# Editing a minibinder against UPF0102 protein FK498_07185 from Elioraea

A glutamate stands among hydrophobic side chains on one helix of the target, UPF0102 protein FK498_07185 from Elioraea. A 73-residue minibinder lays its second and third helices against this helix and the neighbouring loops and strand. All structures and outcomes here are computed, so every statement about binding is a prediction and not a measurement.

Target sequence: MQLKRVRQPPSRPDEDGTPRRRAERYGRHAEALCARALEAEGFAVLARRRRTAAGELDLVARRGDLTVIVEVKARGRAAEAAETVSPRQRARLLAAAEALMAEEPGWFGAGLRFDVMVVGRDGTLRRIADAFRAGD

Starting binder sequence: MYERLKAEAEALLAELERIAKSPESREAYRKLYGQFKLFKTLVELKGEVTEVSERWLERLIAELEEAIAKVRQ

Predicted complex (target, then binder):
């Protein structure tokens, strides 16, 4: 007769133990840092990781009539080219913004801006306001 | 169809601007006009009109009609 219990699996086998899991945690910390920075500037953060019919948006925030959609990039030593928004990403962000305007019309007033916020491993936070309007 | 919806929204905005005299109706005008301007900018940046774009305009038109009706009560 069997009298012993089966061994339990490790309680958190994928925590911090894999590069992918560490990158995901770093990304979440970067988003939280960016959200706090936006709040310090007087924005109300309306959503984090907001799924829309046309894609997911990292941060959506509002201050008065201005709504800002923020793409968060968590980099250790990113090249400056990596801090820009590619044409494909720009098209995705515009489509997602339009979808969000239809889903949540009350989140938008007269202004819309797309920002990139870059968080380095040293805790440096940089913001490129109005990032892809200039790169049209 | 997009151009027709856009022209209708413009006509309703002009009418609301003309008749909106109270602070409440002026604020409604400001809000709806701002949304319309933002929408036009977004469509221009996208470079295309979609069914989502047209449904958004239809909603805006309905809100404009409601605002005008309230002023006229």
């Amino acid at each position: 007769m069997q009298l012993k219990r089966v061994r339990q699996p490790p309680s958190r086998p994928d925590e911090d133990g894999t590069p992918r899991r560490r990158a995901e945690r770093y990304g979440r910390h970067a988003e939280a840092l960016c959200a706090r920075a936006l709040e310090a500037e007087g924005f109300a953060v309306l959503a984090r990781r907001r799924r829309t019919a046309a894609g997911e948006l990292d941060l959506v925030a509002r201050r008065g009539d201005l709504t800002v959609i923020v793409e968060v990039k968590a980099r250790g030593r990113a090249a400056e080219a990596a801090e820009t928004v590619s044409p494909r990403q720009r098209a995705r962000l515009l489509a997602a913004a339009e979808a969000l305007m239809a889903e949540e019309p009350g989140w938008f007033g007269a202004g819309l801006r797309f920002d990139v916020m870059v968080v380095g491993r040293d805790g440096t936070l940089r913001r490129i306001a109005d990032a892809f309007r200039a790169g049209d | 169809m997009y151009e027709r919806l856009k022209a209708e929204a413009e006509a309703l905005l002009a009418e609301l601007e003309r008749i909106a005299k109270s602070p409440e109706s002026r604020e409604a005008y400001r809000k709806l006009y701002g949304q319309f301007k933002l929408f036009k900018t977004l469509v221009e940046l996208k470079g295309e009109v979609t069914e989502v774009s047209e449904r958004w305009l239809e909603r805006l038109i309905a809100e404009l009609e409601e605002a005008i009706a309230k002023v006229r009560q």

Each variant makes one or more edits to the template, meaning the best binder so far, which is initially the starting design.

Variant 1. Lysine goes in place of Arg59, a third-helix residue that rests against the target's Pro105. Predicted affinity falls, and the template stays. The variant has no reliable modelled pose, so it is unclear why an edit that preserves the positive charge should matter.

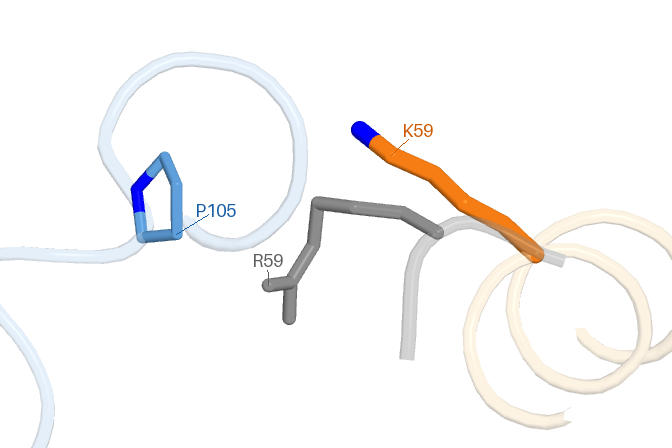
Lysine in place of Arg59 near the target's Pro105, with the old side chain gray, the new one orange and the target blue. In every panel, a dashed line is a polar contact in that particular model; only those that persist from model to model count as bonds in the text.

Variant 2. This variant has tyrosine in place of Arg30, lysine in place of Thr50 and lysine in place of Val52. Arg30 forms a salt bridge with the target's Asp65, while Val52 lies against the target's Glu98 and Thr50, in a loop, grazes it. The variant is predicted to bind far more weakly and is dropped. No dependable pose emerges, and the loss cannot be assigned to any one edit.

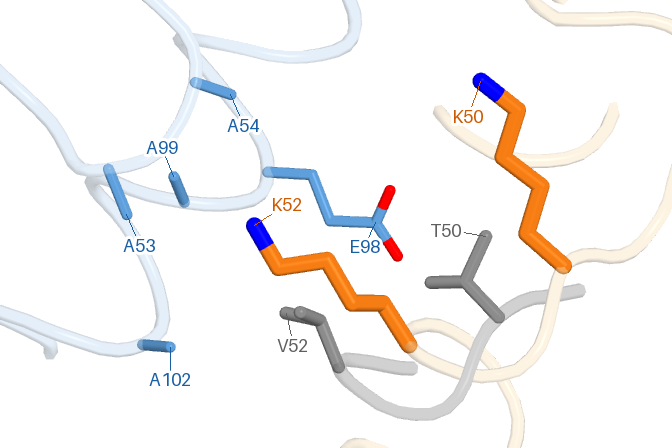
Lysines in place of Val52 and Thr50, with the target's Ala53, Ala54, Glu98, Ala99 and Ala102.

Variant 3. Arginine goes in place of Tyr33, a second-helix residue with no lasting target contact. The edit is predicted to be neutral and is not kept. Arginine makes no lasting contact either, which probably explains the indifference.

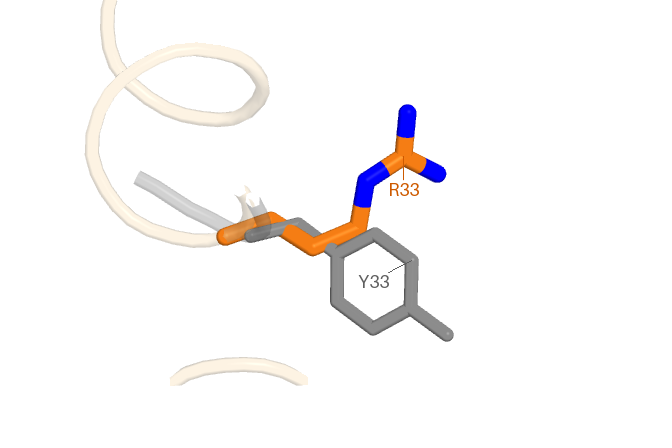
Arginine in place of Tyr33, with no target residue near enough to draw.

Variant 4. Glutamate in place of Arg30 reverses the charge of the residue that pairs with the target's Asp65. Predicted affinity is about the same, and the template stands. The salt bridge is gone and nothing replaces it, suggesting that it contributes little. Ion pairs often add little where water can solvate both partners.

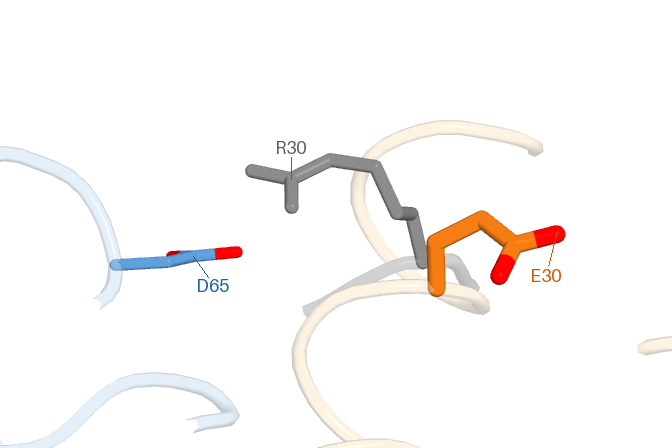
Glutamate in place of Arg30, with the target's Asp65.

Variant 5. The edits are glutamine in place of Leu38, tryptophan in place of Leu45 and histidine in place of Ser53. Leu38 nestles against the target's Met101, Phe108, Ala110, Gly111 and Leu112; Leu45 touches the target's Leu94, and Ser53 hydrogen-bonds to its Glu98. This is a much poorer predicted binder and is set aside. Its placement is uncertain; crowding by the larger rings is plausible, but no edit is isolated.

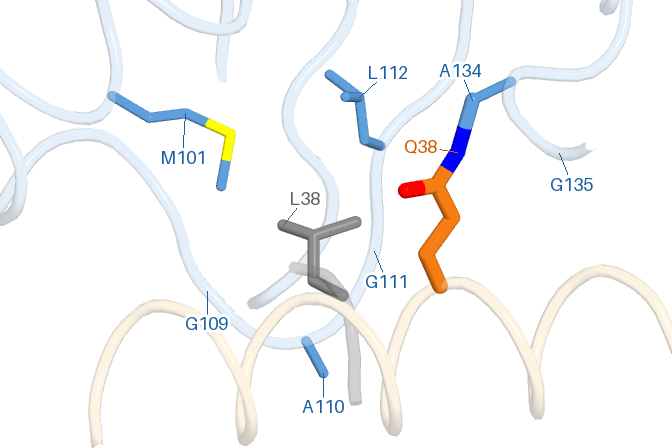
Glutamine in place of Leu38, with target residues including Met101, Gly109, Ala110, Gly111 and Leu112.

Variant 6. The only edit is arginine in place of Ser53, the third-helix partner of the target's Glu98. Predicted affinity falls sharply, so serine stays. There is no trustworthy pose to inspect. Arginine complements glutamate in charge, but it may be too long for a space where a small hydroxyl already reaches its partner.

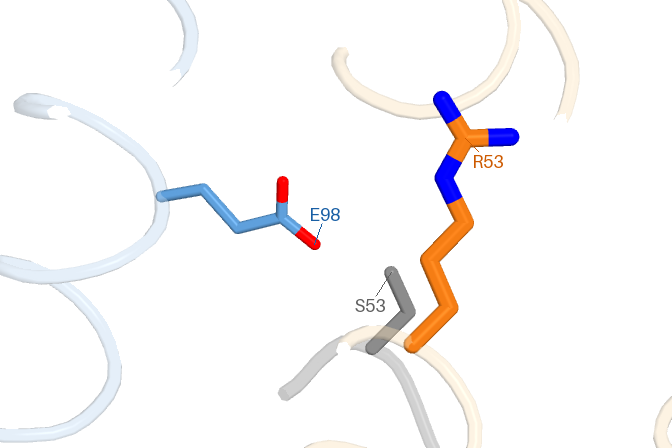
Arginine in place of Ser53, with the target's Glu98.

Variant 7. The second helix receives lysine in place of Arg30, glutamate in place of Leu38 and isoleucine in place of Phe39. Arg30 pairs with the target's Asp65, Leu38 covers its patch around Met101 and Phe108, and Phe39 brushes its Glu98 and Met101. The combination is predicted to be strongly deleterious and is discarded. No convincing pose results. Burying a charge at position 38 could be costly, though the other edits may share the blame.

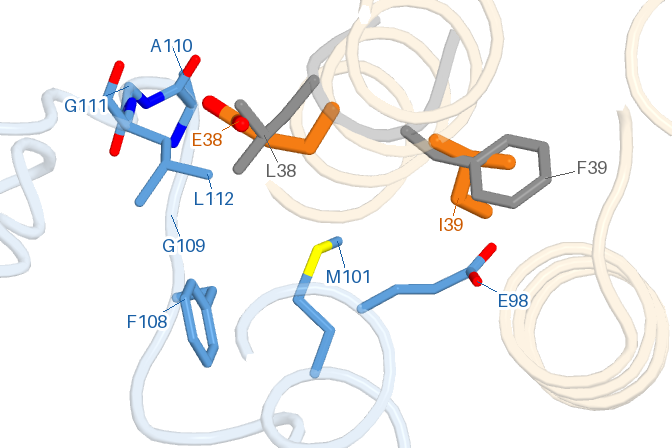
Glutamate in place of Leu38 and isoleucine in place of Phe39, laid onto the template's pose near the target's Glu98, Met101 and Phe108 through Leu112.

Variant 8. This variant carries serine in place of Leu38, asparagine in place of Lys46 and glutamine in place of Thr50. Leu38 occupies the target's Met101 and Phe108 patch, Lys46 lies along the target's Leu94 and forms a salt bridge with its Glu98, and Thr50 skims that glutamate. Predicted affinity is higher, and this becomes the template. Ser38 touches the target's Phe108 and hydrogen-bonds to its Gly109 backbone. Asn46 keeps the Leu94 contact but loses the salt bridge, and Gln50 settles against Glu98. The binder's Gln35, Lys37 and Thr41 now reach the target's Pro105, Ala110 and Leu112, respectively. A smaller residue at 38 may let the helix sit closer, although the edits are not tested separately.

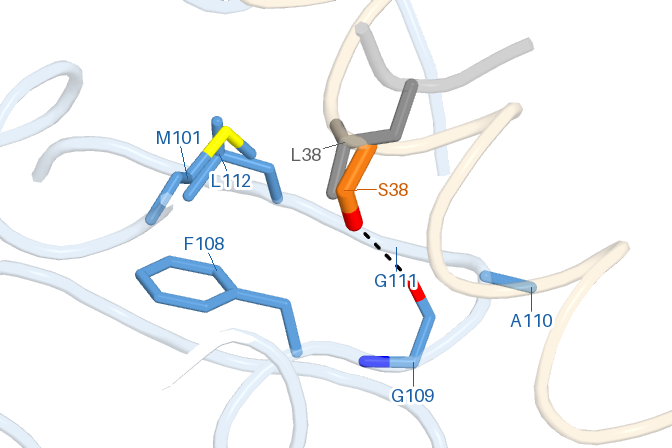
Serine in place of Leu38, with the target's Met101 and Phe108 through Leu112.

Variant 9. The edits are alanine in place of Leu42, serine in place of Val52 and arginine in place of Trp56. Leu42 sits among the target's Leu94, Ala97, Glu98, Met101, Leu112 and Phe114, and Val52 touches Glu98. Trp56 covers the target's Met101 and Ala102 and hydrogen-bonds to the Met101 backbone. Predicted affinity is far lower, and the template is unchanged. Ala42 retains only Met101, Ser52 has no stable contact, and Arg56 merely grazes the target's Met101 and Pro105. The binder's Arg59 also leaves Pro105. The combined loss of hydrophobic packing is the likely cause.

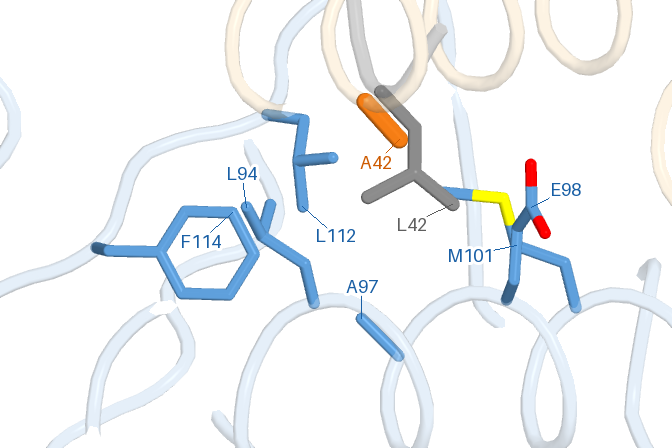
Alanine in place of Leu42, with the target's Leu94, Ala97, Glu98, Met101, Leu112 and Phe114.

Variant 10. Lysine, the starting residue, goes in place of Asn46, which touches the target's Leu94. The variant is predicted to bind much more tightly and becomes the template. Lys46 keeps that contact and restores the salt bridge to the target's Glu98, while the binder's Leu42 loses touch with the target's Phe114. Lysine probably suits this spot because its hydrocarbon stem can lie on leucine while its charged tip reaches glutamate. Variant 8 therefore seems to gain despite its asparagine: a favorable set of edits can hide a costly one.

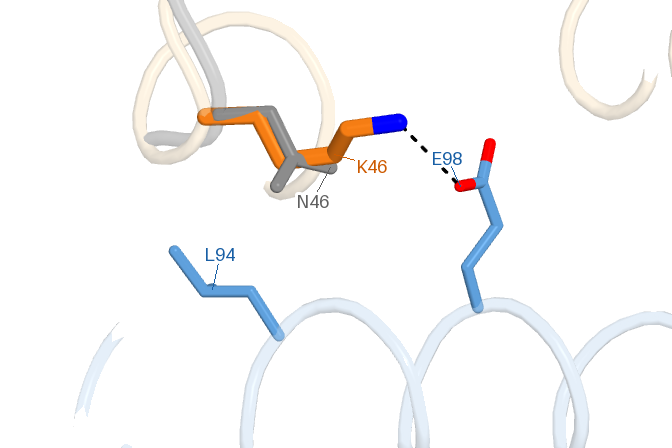
Lysine in place of Asn46, with the target's Leu94 and Glu98.

Variant 11. Alanine goes in place of Val52, which leans on the target's Glu98. Predicted affinity hardly moves, and valine is retained. Alanine only just reaches the glutamate, so the extra packing from valine appears dispensable.

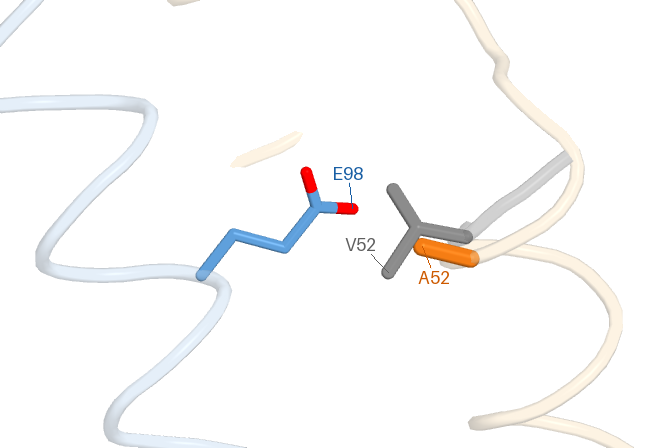
Alanine in place of Val52, with the target's Glu98.

Variant 12. This variant has glutamate in place of Ser38, alanine in place of Leu42 and glutamate in place of Ala69. Ser38 meets the target's Phe108 and Gly109, Leu42 fills the space around its Leu94, Met101 and Leu112, and Ala69 has no persistent contact. The result is a far poorer predicted binder and is not kept. No reliable pose is found. Charge at 38 and lost bulk at 42 are both suspects, echoing variants 7 and 9, but neither is tested alone.

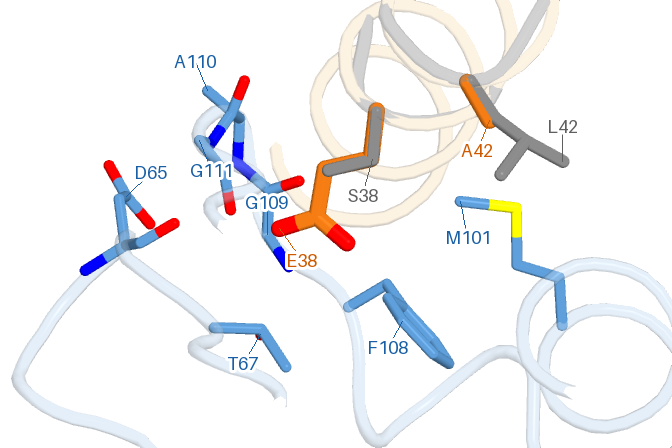
Alanine in place of Leu42 and glutamate in place of Ser38, laid onto the template's pose, with target residues including Met101 and Phe108 through Gly111.

Variant 13. Isoleucine goes in place of Arg59, which now only brushes the target's Met101 and Ala102. Predicted affinity falls steeply, so arginine remains. Isoleucine makes no lasting contact, but losing so light a touch does not explain so large an effect.

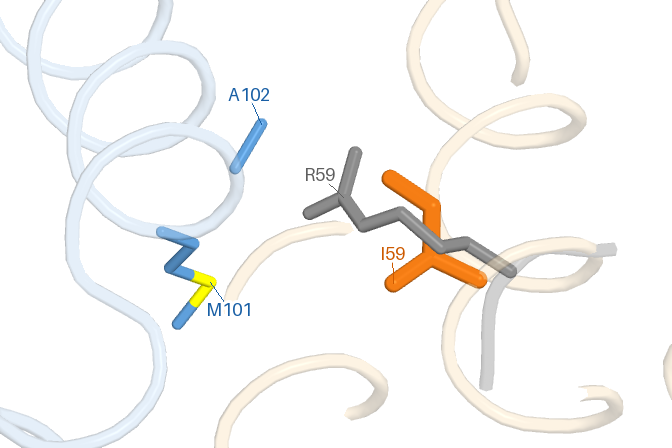
Isoleucine in place of Arg59, with the target's Met101 and Ala102.

Variant 14. Alanine goes in place of Ser38, which touches the target's Phe108 and hydrogen-bonds to its Gly109 backbone. The edit is predicted to be neutral, and serine stays. Alanine lacks the hydrogen bond and lightly contacts the target's Met101, Phe108, Gly109, Ala110 and Leu112. Small size thus seems to matter more here than the hydroxyl.

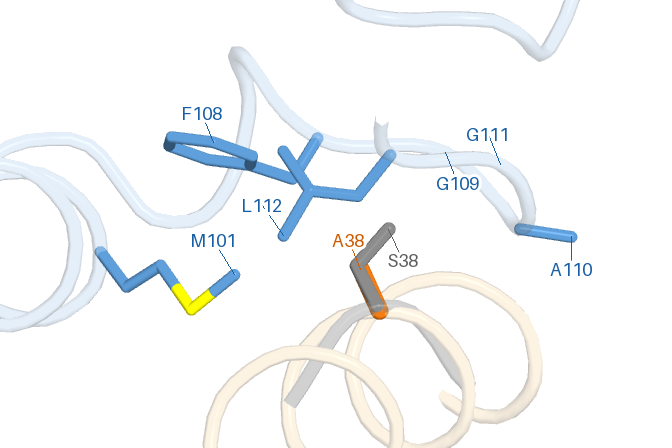
Alanine in place of Ser38, with the target's Met101 and Phe108 through Leu112.

Variant 15. The edits are glutamine in place of Lys37, alanine in place of Ser38 and glutamate in place of Arg55. Lys37 rests on the target's Ala110, Ser38 meets its Phe108 and Gly109, and Arg55 has no regular target partner. Predicted affinity is essentially unchanged, and the template stands. Gln37 still reaches Ala110, Ala38 lies against Phe108, and Glu55 makes no stable contact. The preserved packing probably accounts for the tolerance.

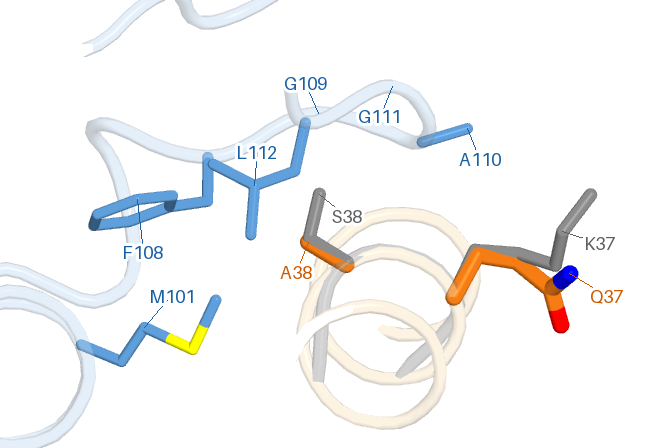
Alanine in place of Ser38 and glutamine in place of Lys37, with the target's Met101 and Phe108 through Leu112.

Variant 16. Lysine goes in place of Arg30, the salt-bridge partner of the target's Asp65. The variant is predicted to bind about as tightly as the template and is not adopted. Lysine scarcely reaches the aspartate, again suggesting that this ion pair is optional.

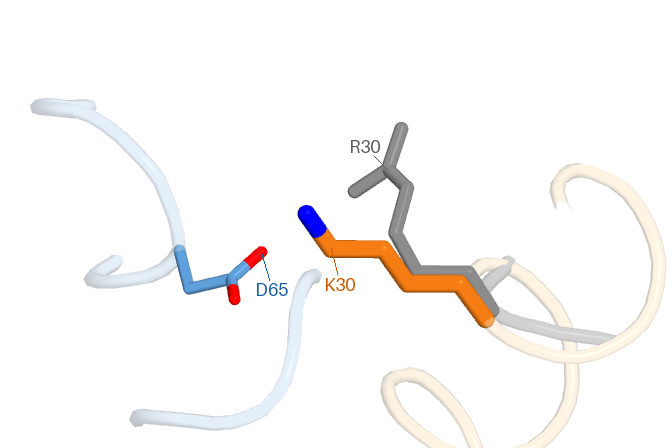
Lysine in place of Arg30, with the target's Asp65.

The best design overall is variant 10: MYERLKAEAEALLAELERIAKSPESREAYRKLYGQFKSFKTLVELKGEVQEVSERWLERLIAELEEAIAKVRQ

It differs from the start only by serine in place of Leu38 and glutamine in place of Thr50. Its predicted affinity is far higher, and its interface is modelled with confidence.

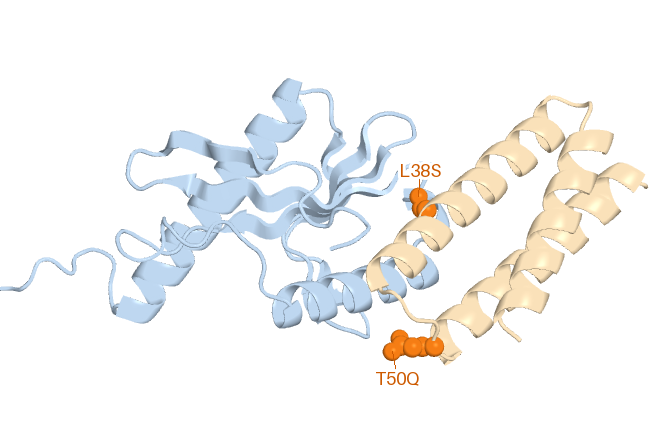
The final complex, with the target pale blue, the binder pale orange and the side chains that differ from the start as orange spheres.

The predictions favor a binder that combines hydrophobic packing with polar partners for the target's Glu98. The binder's Leu42, Leu45 and Trp56 together cover the target's Leu94, Met101, Leu112, Phe114 and Phe132, though these binder positions are only edited alongside others. Single edits support lysine at binder position 46 for a salt bridge to Glu98, and serine at 53 for a hydrogen bond to it. Position 38 is best served by a small residue, serine or alanine, against the target's Phe108 loop. Arginine is favored at 59 for reasons the contacts do not reveal, while binder positions 30, 33, 37, 52 and 55 tolerate some change.

The predictions disfavor asparagine at 46, arginine at 53, and lysine or isoleucine at 59. On the weaker evidence of combined edits, they also argue against glutamate or glutamine at 38 and against stripping hydrophobic bulk from 42 and 56.